# Side-chain replacements in a minibinder for the Rof antiterminator

A cysteine sits on a helix of Rof, a transcriptional antiterminator from Cocleimonas, with a tyrosine and an aspartate about one turn further along. This cysteine belongs to the site covered by the 80-residue minibinder examined here. All structures and outcomes that follow are computed, and none is a laboratory measurement.

The target, which may be one domain of the protein, has this sequence: MTYNPIQCQLYDYIEIACLRHYKLSIKLLDGSEIQGRAETTRIADKQEFLLISTEVASDINQDITQIRLDKIKSITALDRHAEFSTVEIN

The binder starts from this sequence: GPEEKARAKEILKWLKKKYDENAKYAESEEVMFKIYLEKLKKFGVELPDLLEHADPDTDEYWAARAIHKQVLRYKLKQQQ

Backbone model:
């Protein structure tokens, strides 16, 4: 499947989340949901990814999940004073 | 039109060349931001508009996309 870049305006929210380290609830196009703290974005192979982390019981064992931006339906910032709540991406 | 498309391609080529040069010489974020912002202002274009009509199957598109990320991150850091 060819990667379809998300609109630049919507990409801004992804970068805000990373810079502010928001905890996100992410709905994917396949109907699944994943929660994690926004860490950074990655551009590789003409694709864009959001990297999130999830805490395990031990602080030394963090799981990093890479999510392709064109598979995200929406993001919701869970932090109380976040600059946005829910943003539809795709 | 065809003239706007040709001009956009030339701007994208310049951005790609500059992106590669900046990466090679490890320029600071502030220097890179100023270089890109000054040139885009002289071109009279905004990166989102340029990208909306560009071909994502090109290296030039992805260099411009990476430049957009760098500019956005720098602007956001200045607002903290």
């Amino acid at each position: 499947m060819t990667y379809n870049p998300i609109q630049c305006q919507l990409y801004d929210y992804i970068e805000i989340a990373c810079l502010r380290h928001y905890k996100l609830s992410i709905k994917l196009l396949d109907g699944s949901e994943i929660q994690g703290r926004a860490e950074t974005t990655r551009i590789a192979d003409k694709q864009e990814f959001l990297l999130i982390s999830t805490e395990v019981a031990s602080d030394i064992n963090q799981d990093i999940t890479q999510i392709r931006l064109d598979k995200i339906k929406s993001i919701t910032a869970l932090d109380r004073h976040a600059e946005f709540s829910t943003v539809e991406i795709n | 039109g065809p003239e706007e498309k040709a001009r956009a391609k030339e701007i994208l080529k310049w951005l790609k060349k500059k992106y590669d040069e900046n990466a090679k010489y490890a320029e600071s974020e502030e220097v890179m931001f100023k270089i890109y912002l000054e040139k885009l202002k002289k071109f009279g274009v905004e990166l989102p508009d340029l990208l909306e009509h560009a071909d994502p199957d090109t290296d030039e598109y992805w260099a411009a996309r990476a430049i957009h990320k760098q500019v956005l991150r720098y602007k956001l850091k200045q607002q903290q």

The target's site comprises helical residues C8, Y11, D12, E15, I16, L19 and R20, strand residues T41, R42, I43, Q47 and E48, and loop residues Y3, P5, I6 and K46. The binder faces it mainly with its fourth helix, along with the preceding loop and part of the third helix. Each design is made from, and compared with, the best one so far, called the reference. Replacements are always in the binder.

Design 1. The replacements are F to Y at position 33 and H to R at position 68, and predicted affinity is higher. Position 33, in the second helix, has no lasting contact with the target before or after. On the fourth helix, H68 simply rests against the target's C8. R68 keeps that contact and adds a hydrogen bond to the C8 backbone and a salt bridge to the target's D12. The long, positively charged arginine is the likelier source of the gain, although the two replacements are not tested separately. Both carry forward in the new reference.

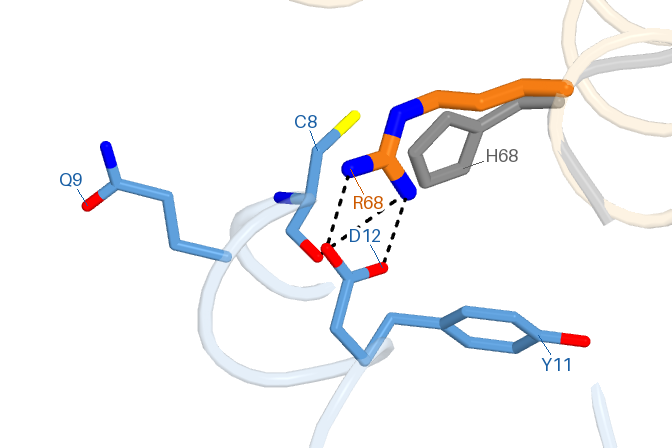
H to R at position 68 beside the target's C8, Q9, Y11 and D12, with the old side chain in gray, the new one in orange and target residues in blue. These views use one predicted model apiece and draw its polar contacts as dashes; some don't hold up in repeat predictions, and the text doesn't count them.

Design 2. With R to E at position 65 and R to K at position 73, predicted affinity is much lower. In the reference, R65 donates a hydrogen bond to the backbone of the target's I6 and lies against its E48 in a salt bridge, while R73 touches its E15. The variant cannot be placed on the target with confidence, so its contacts are unknown. A glutamate at 65 would lack the donor group and bring a negative charge up to E48, a plausible explanation, though the lysine may contribute. Neither replacement is kept.

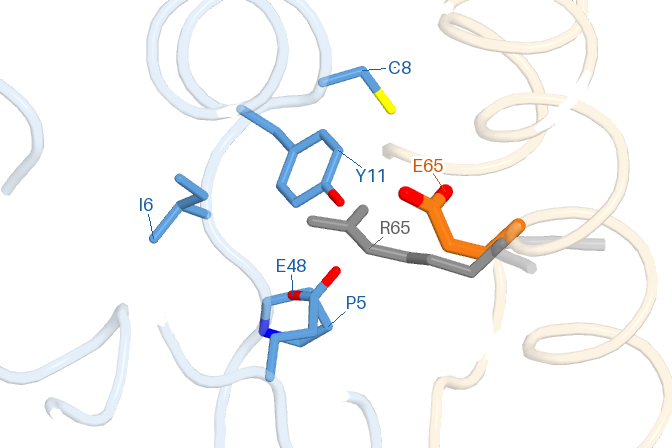
R to E at position 65, with the target's P5, I6, C8, Y11 and E48.

Design 3. R to K at position 68, together with R to L at position 73, is predicted to be harmful. K68 reproduces the arginine's contacts with the target's C8 and D12, and L73 still lies against its E15. The losses appear elsewhere: the binder's W62 leaves the target's Q47, and the binder's K69 loses its hydrogen bond to the backbone of the target's T41. Removing a positive charge beside E15 could matter, as could the smaller charged group of lysine, but the contacts do not settle the cause. The reference stands.

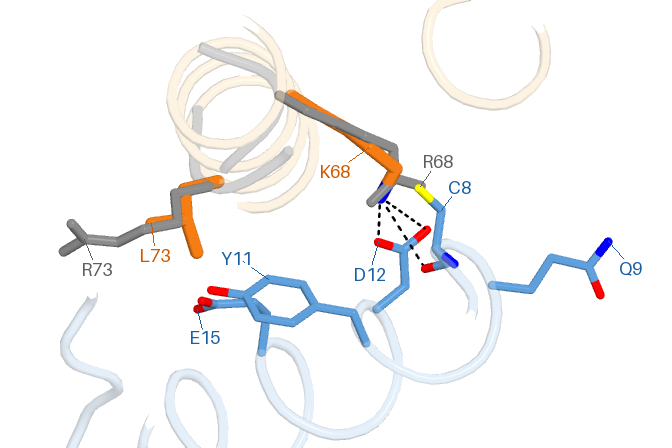
R to K at position 68 and R to L at position 73, with the target's C8, Q9, Y11, D12 and E15.

Design 4. Changing D to I at position 57 and R to S at position 68 is expected to hurt binding greatly. Position 57 lies in the loop before the fourth helix, where isoleucine keeps a backbone hydrogen bond to the target's K46 but cannot form the aspartate's salt bridge. S68 makes no stable contact, giving up both C8 and D12 on the target. Serine is probably too short to reach them, though this design alone cannot divide the cost between the two positions. The pair is dropped.

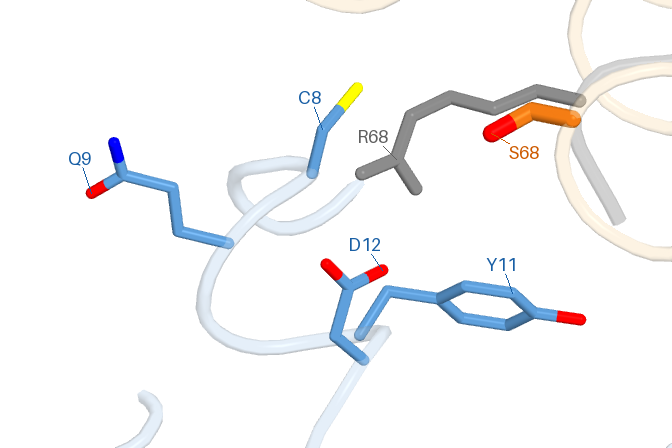
R to S at position 68, with the target's C8, Q9, Y11 and D12.

Design 5. The single replacement W to F at position 62 leaves predicted affinity about the same. Near the start of the fourth helix, W62 nestles among the target's Y3, P5, I43, K46, Q47 and E48. Phenylalanine reaches all of these except Q47. The binder also loses the packing of its P48 on C8, the salt bridge from its D59 to K46, and the packing of its R65 on the target's E48. A smaller aromatic ring seems to cover this patch well enough, but with no gain the reference retains tryptophan.

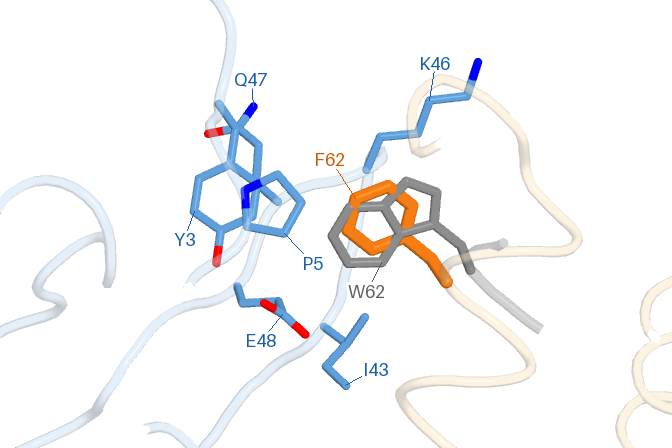
W to F at position 62 among the target's Y3, P5, I43, K46, Q47 and E48.

Design 6. D to N at position 59 and Y to F at position 61 are, as a pair, predicted to be harmless. The neutral N59 only grazes the target's K46, with which D59 forms a salt bridge. F61 rests on the target's P5 just as the tyrosine does. At the far end of the helix, the binder's R73 picks up contact with the target's L19 while its Q80 lets go. Neither the salt bridge nor the tyrosine hydroxyl appears essential. The reference is unchanged.

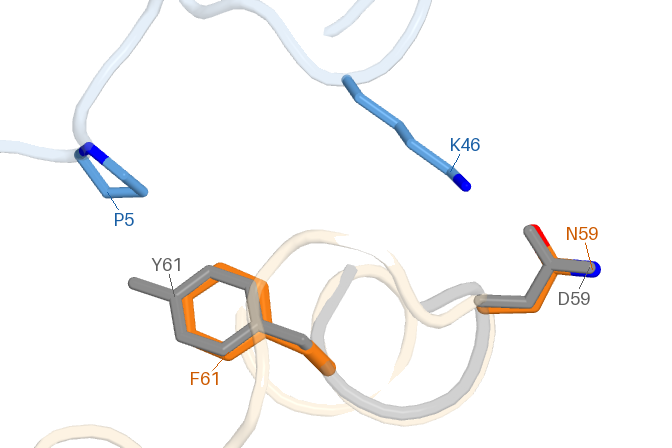
Y to F at position 61 and D to N at position 59, with the target's P5 and K46.

Design 7. Predicted affinity is lower with Y to V at position 61 and L to N at position 72. The short valine no longer reaches the target's P5. L72 lies against the target's D12 and E15, and asparagine keeps the E15 contact while hydrogen bonding to D12. The binder's arginines also shift: R65 gains P5 but loses its bond to the I6 backbone and its packing on E48, and R73 leaves E15 for a hydrogen bond to T40. The new polar contacts apparently do not repay the lost packing, but either replacement could be responsible. Both are discarded.

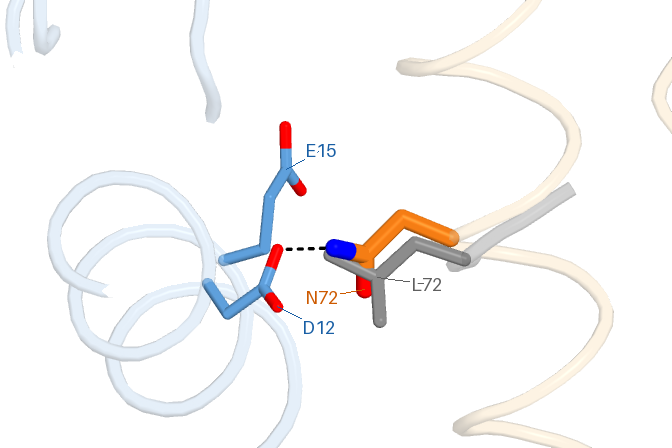
L to N at position 72, with the target's D12 and E15.

Design 8. W to K at position 62 is predicted to be very harmful. The tryptophan spans the target's patch around Y3, P5 and I43, whereas the lysine variant yields no reliable bound structure. Lysine offers no flat ring, and it would put a positive charge near the target's K46. Since phenylalanine is tolerated here, a broad nonpolar face is probably what the patch needs. W62 stays.

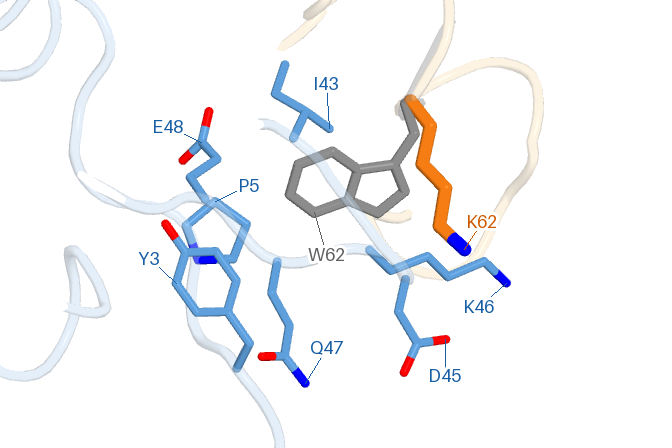
W to K at position 62, with the variant laid onto the earlier design's pose beside the target's Y3, P5, I43, D45, K46, Q47 and E48.

Design 9. Under R to Q at position 68, predicted affinity is far lower. Glutamine still touches the target's C8, but forms neither the hydrogen bond to its backbone nor the salt bridge to D12. Because nothing else is replaced, this design isolates the value of the arginine. Contact with the cysteine seems insufficient without a positive group that reaches the aspartate. The reference keeps R68.

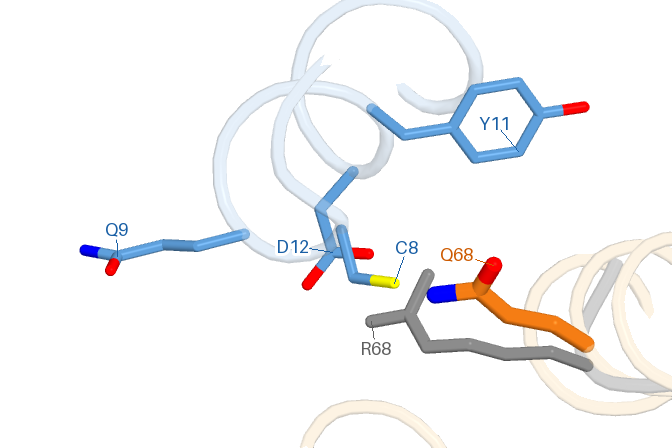
R to Q at position 68, with the target's C8, Q9, Y11 and D12.

Design 10. Replacing D with E at position 57 is expected neither to help nor to hurt. The backbone hydrogen bond to the target's K46 survives, but the salt bridge does not. Elsewhere, the binder's R65 gains contact with the target's P5, and its Q80 loses L19. The salt bridge thus looks dispensable, which suggests that the serine at 68 accounts for much of the loss in design 4. The replacement is not adopted.

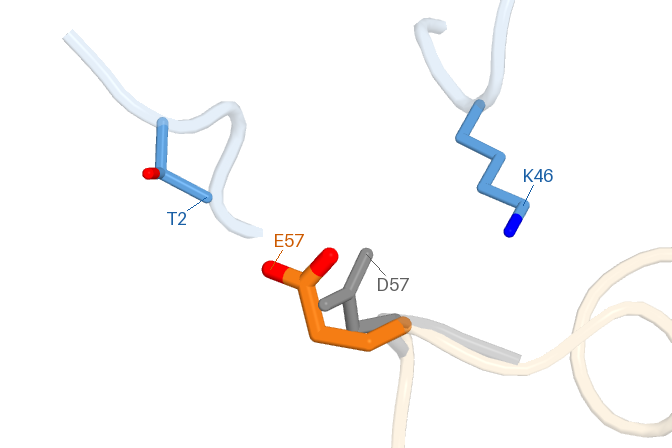
D to E at position 57, with the target's T2 and K46.

Design 11. L to R at position 72 is expected to hurt. Leucine packs against both D12 and E15 of the target, while arginine forms a salt bridge to D12 and abandons E15. The binder's P48 also loses C8, its D57 loses the salt bridge to K46, and its W62 loses Q47. Acidic neighbors do not always call for a basic side chain. D12 is already paired with the binder's R68, and a compact nonpolar residue may simply fit this space better. Leucine is retained.

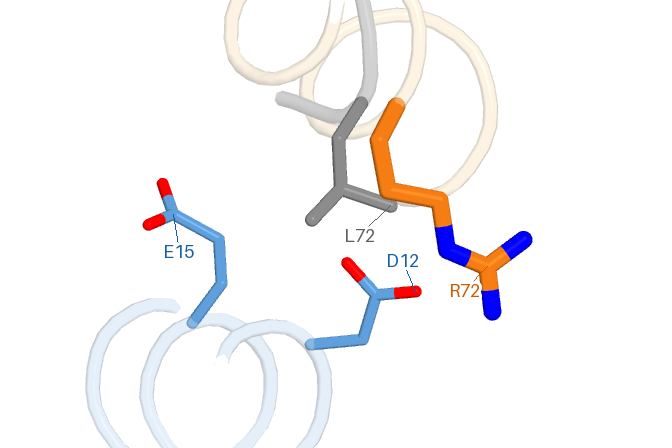
L to R at position 72, with the target's D12 and E15.

Design 12. Predicted affinity is lower for L to D at position 76. Late in the fourth helix, L76 covers the target's I16 and L19. Aspartate still touches L19 and forms a salt bridge with the target's R20, but it loses I16. The binder's R73 and Q80 also come away from E15 and L19, respectively. An exposed ion pair is probably poor compensation for placing a charge against a hydrophobic surface. The reference does not change.

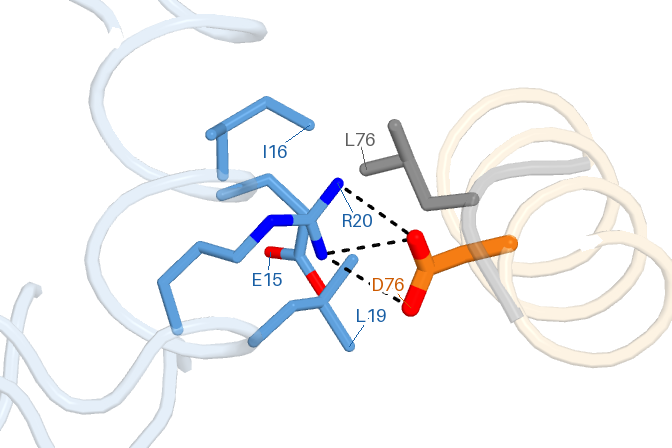
L to D at position 76, with the target's E15, I16, L19 and R20.

Design 13. K to E at position 24 is predicted to be helpful. This loop position has no persistent contact with the target as either residue. At the interface, the binder's R65 gains packing on the target's P5, and its R73 gains a hydrogen bond to T40. Both contacts also appear in design 7, which fares worse, so they do not readily explain the improvement. An indirect effect on the binder's fold or charge is possible. This design becomes the reference.

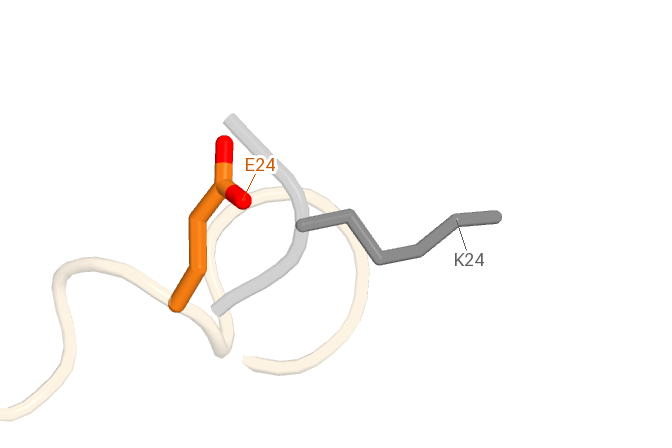
K to E at position 24, with the old binder laid onto the new pose and no target residue close enough to be drawn.

Design 14. Combining W to M at position 62 with R to K at position 68 makes predicted affinity much lower. Methionine keeps the target's K46 and E48 but loses Y3, P5 and I43, while K68 preserves the C8 contact and the D12 salt bridge. The binder's L51 gains C8 and its K69 gains E15, but R65 no longer packs on P5 or E48, and R73 loses its bond to T40. The missing aromatic ring is the likelier cause, although K68 also occurs in the weaker design 3 and may share the blame. Neither replacement carries forward.

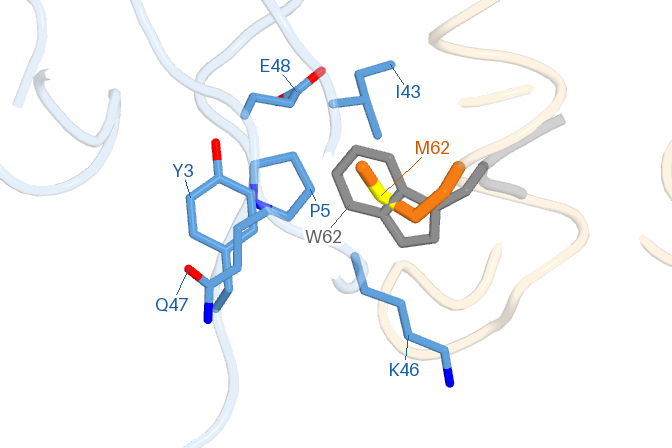
W to M at position 62, with the target's Y3, P5, I43, K46, Q47 and E48.

Design 15. L to A at position 12 and D to K at position 57 are together expected to help. The binder's position 12, in its first helix, makes no regular contact with the target in either form. K57 gives up the salt bridge to the target's K46 but keeps the backbone hydrogen bond, as isoleucine and glutamate do. The binder's R73 loses its bond to T40. These contacts do not account for the gain, and neither replacement can be credited alone. Both enter the reference.

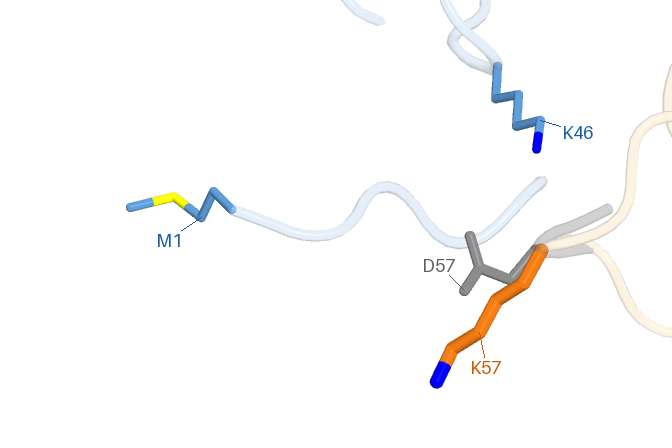
D to K at position 57, with the target's M1 and K46.

Design 16. K to S at position 77 is predicted to be harmful. Near the end of the fourth helix, K77 lies against the target's L19, which serine does not reach. The binder's R73 gains hydrogen bonds to the target's T40 and T41, while its P48 loses C8. Lysine's long hydrocarbon stem probably supplies useful packing on the leucine. The reference keeps K77.

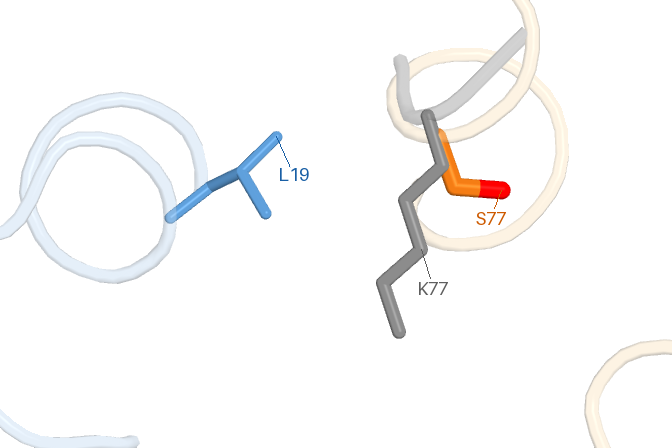
K to S at position 77, with the target's L19.

The best overall is design 15, which carries A12, E24, Y33, K57 and R68. Its interface is modelled with confidence, and its predicted affinity is much higher than that of the starting binder.

Its sequence is: GPEEKARAKEIAKWLKKKYDENAEYAESEEVMYKIYLEKLKKFGVELPDLLEHADPKTDEYWAARAIRKQVLRYKLKQQQ

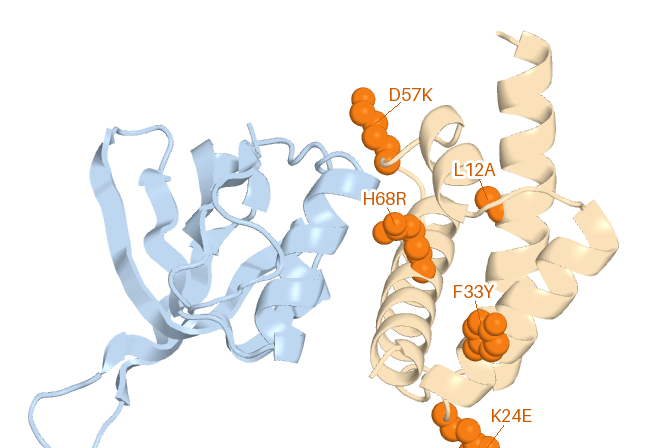
The whole final complex, with the target in pale blue, the binder in pale orange and the side chains that differ from the start as orange spheres.

Against this target, the predictions favor an interface carried by the binder's fourth helix. Position 62 needs an aromatic ring, tryptophan or phenylalanine, over the target's Y3, P5 and I43. Position 68 does best with arginine, lying on C8 and pairing with D12. Leucine suits position 72 against D12 and E15, and position 76 against I16 and L19, while a long side chain at 77 adds cover on L19. On less direct evidence, the predictions also favor a ring at 61 beside P5 and arginines at 65 and 73 facing the target's E48 and E15. The binder's K69, never replaced, supplies hydrogen bonds to T41.

The predictions are relaxed about salt bridges from positions 57 and 59 to the target's K46, and they leave room for gains away from the interface, as at position 24. They disfavor a nonaromatic residue at 62, a short or neutral one at 68, probably an acid at 65, and trading the leucine at 72 or 76 for a charged residue, even when that creates a new salt bridge.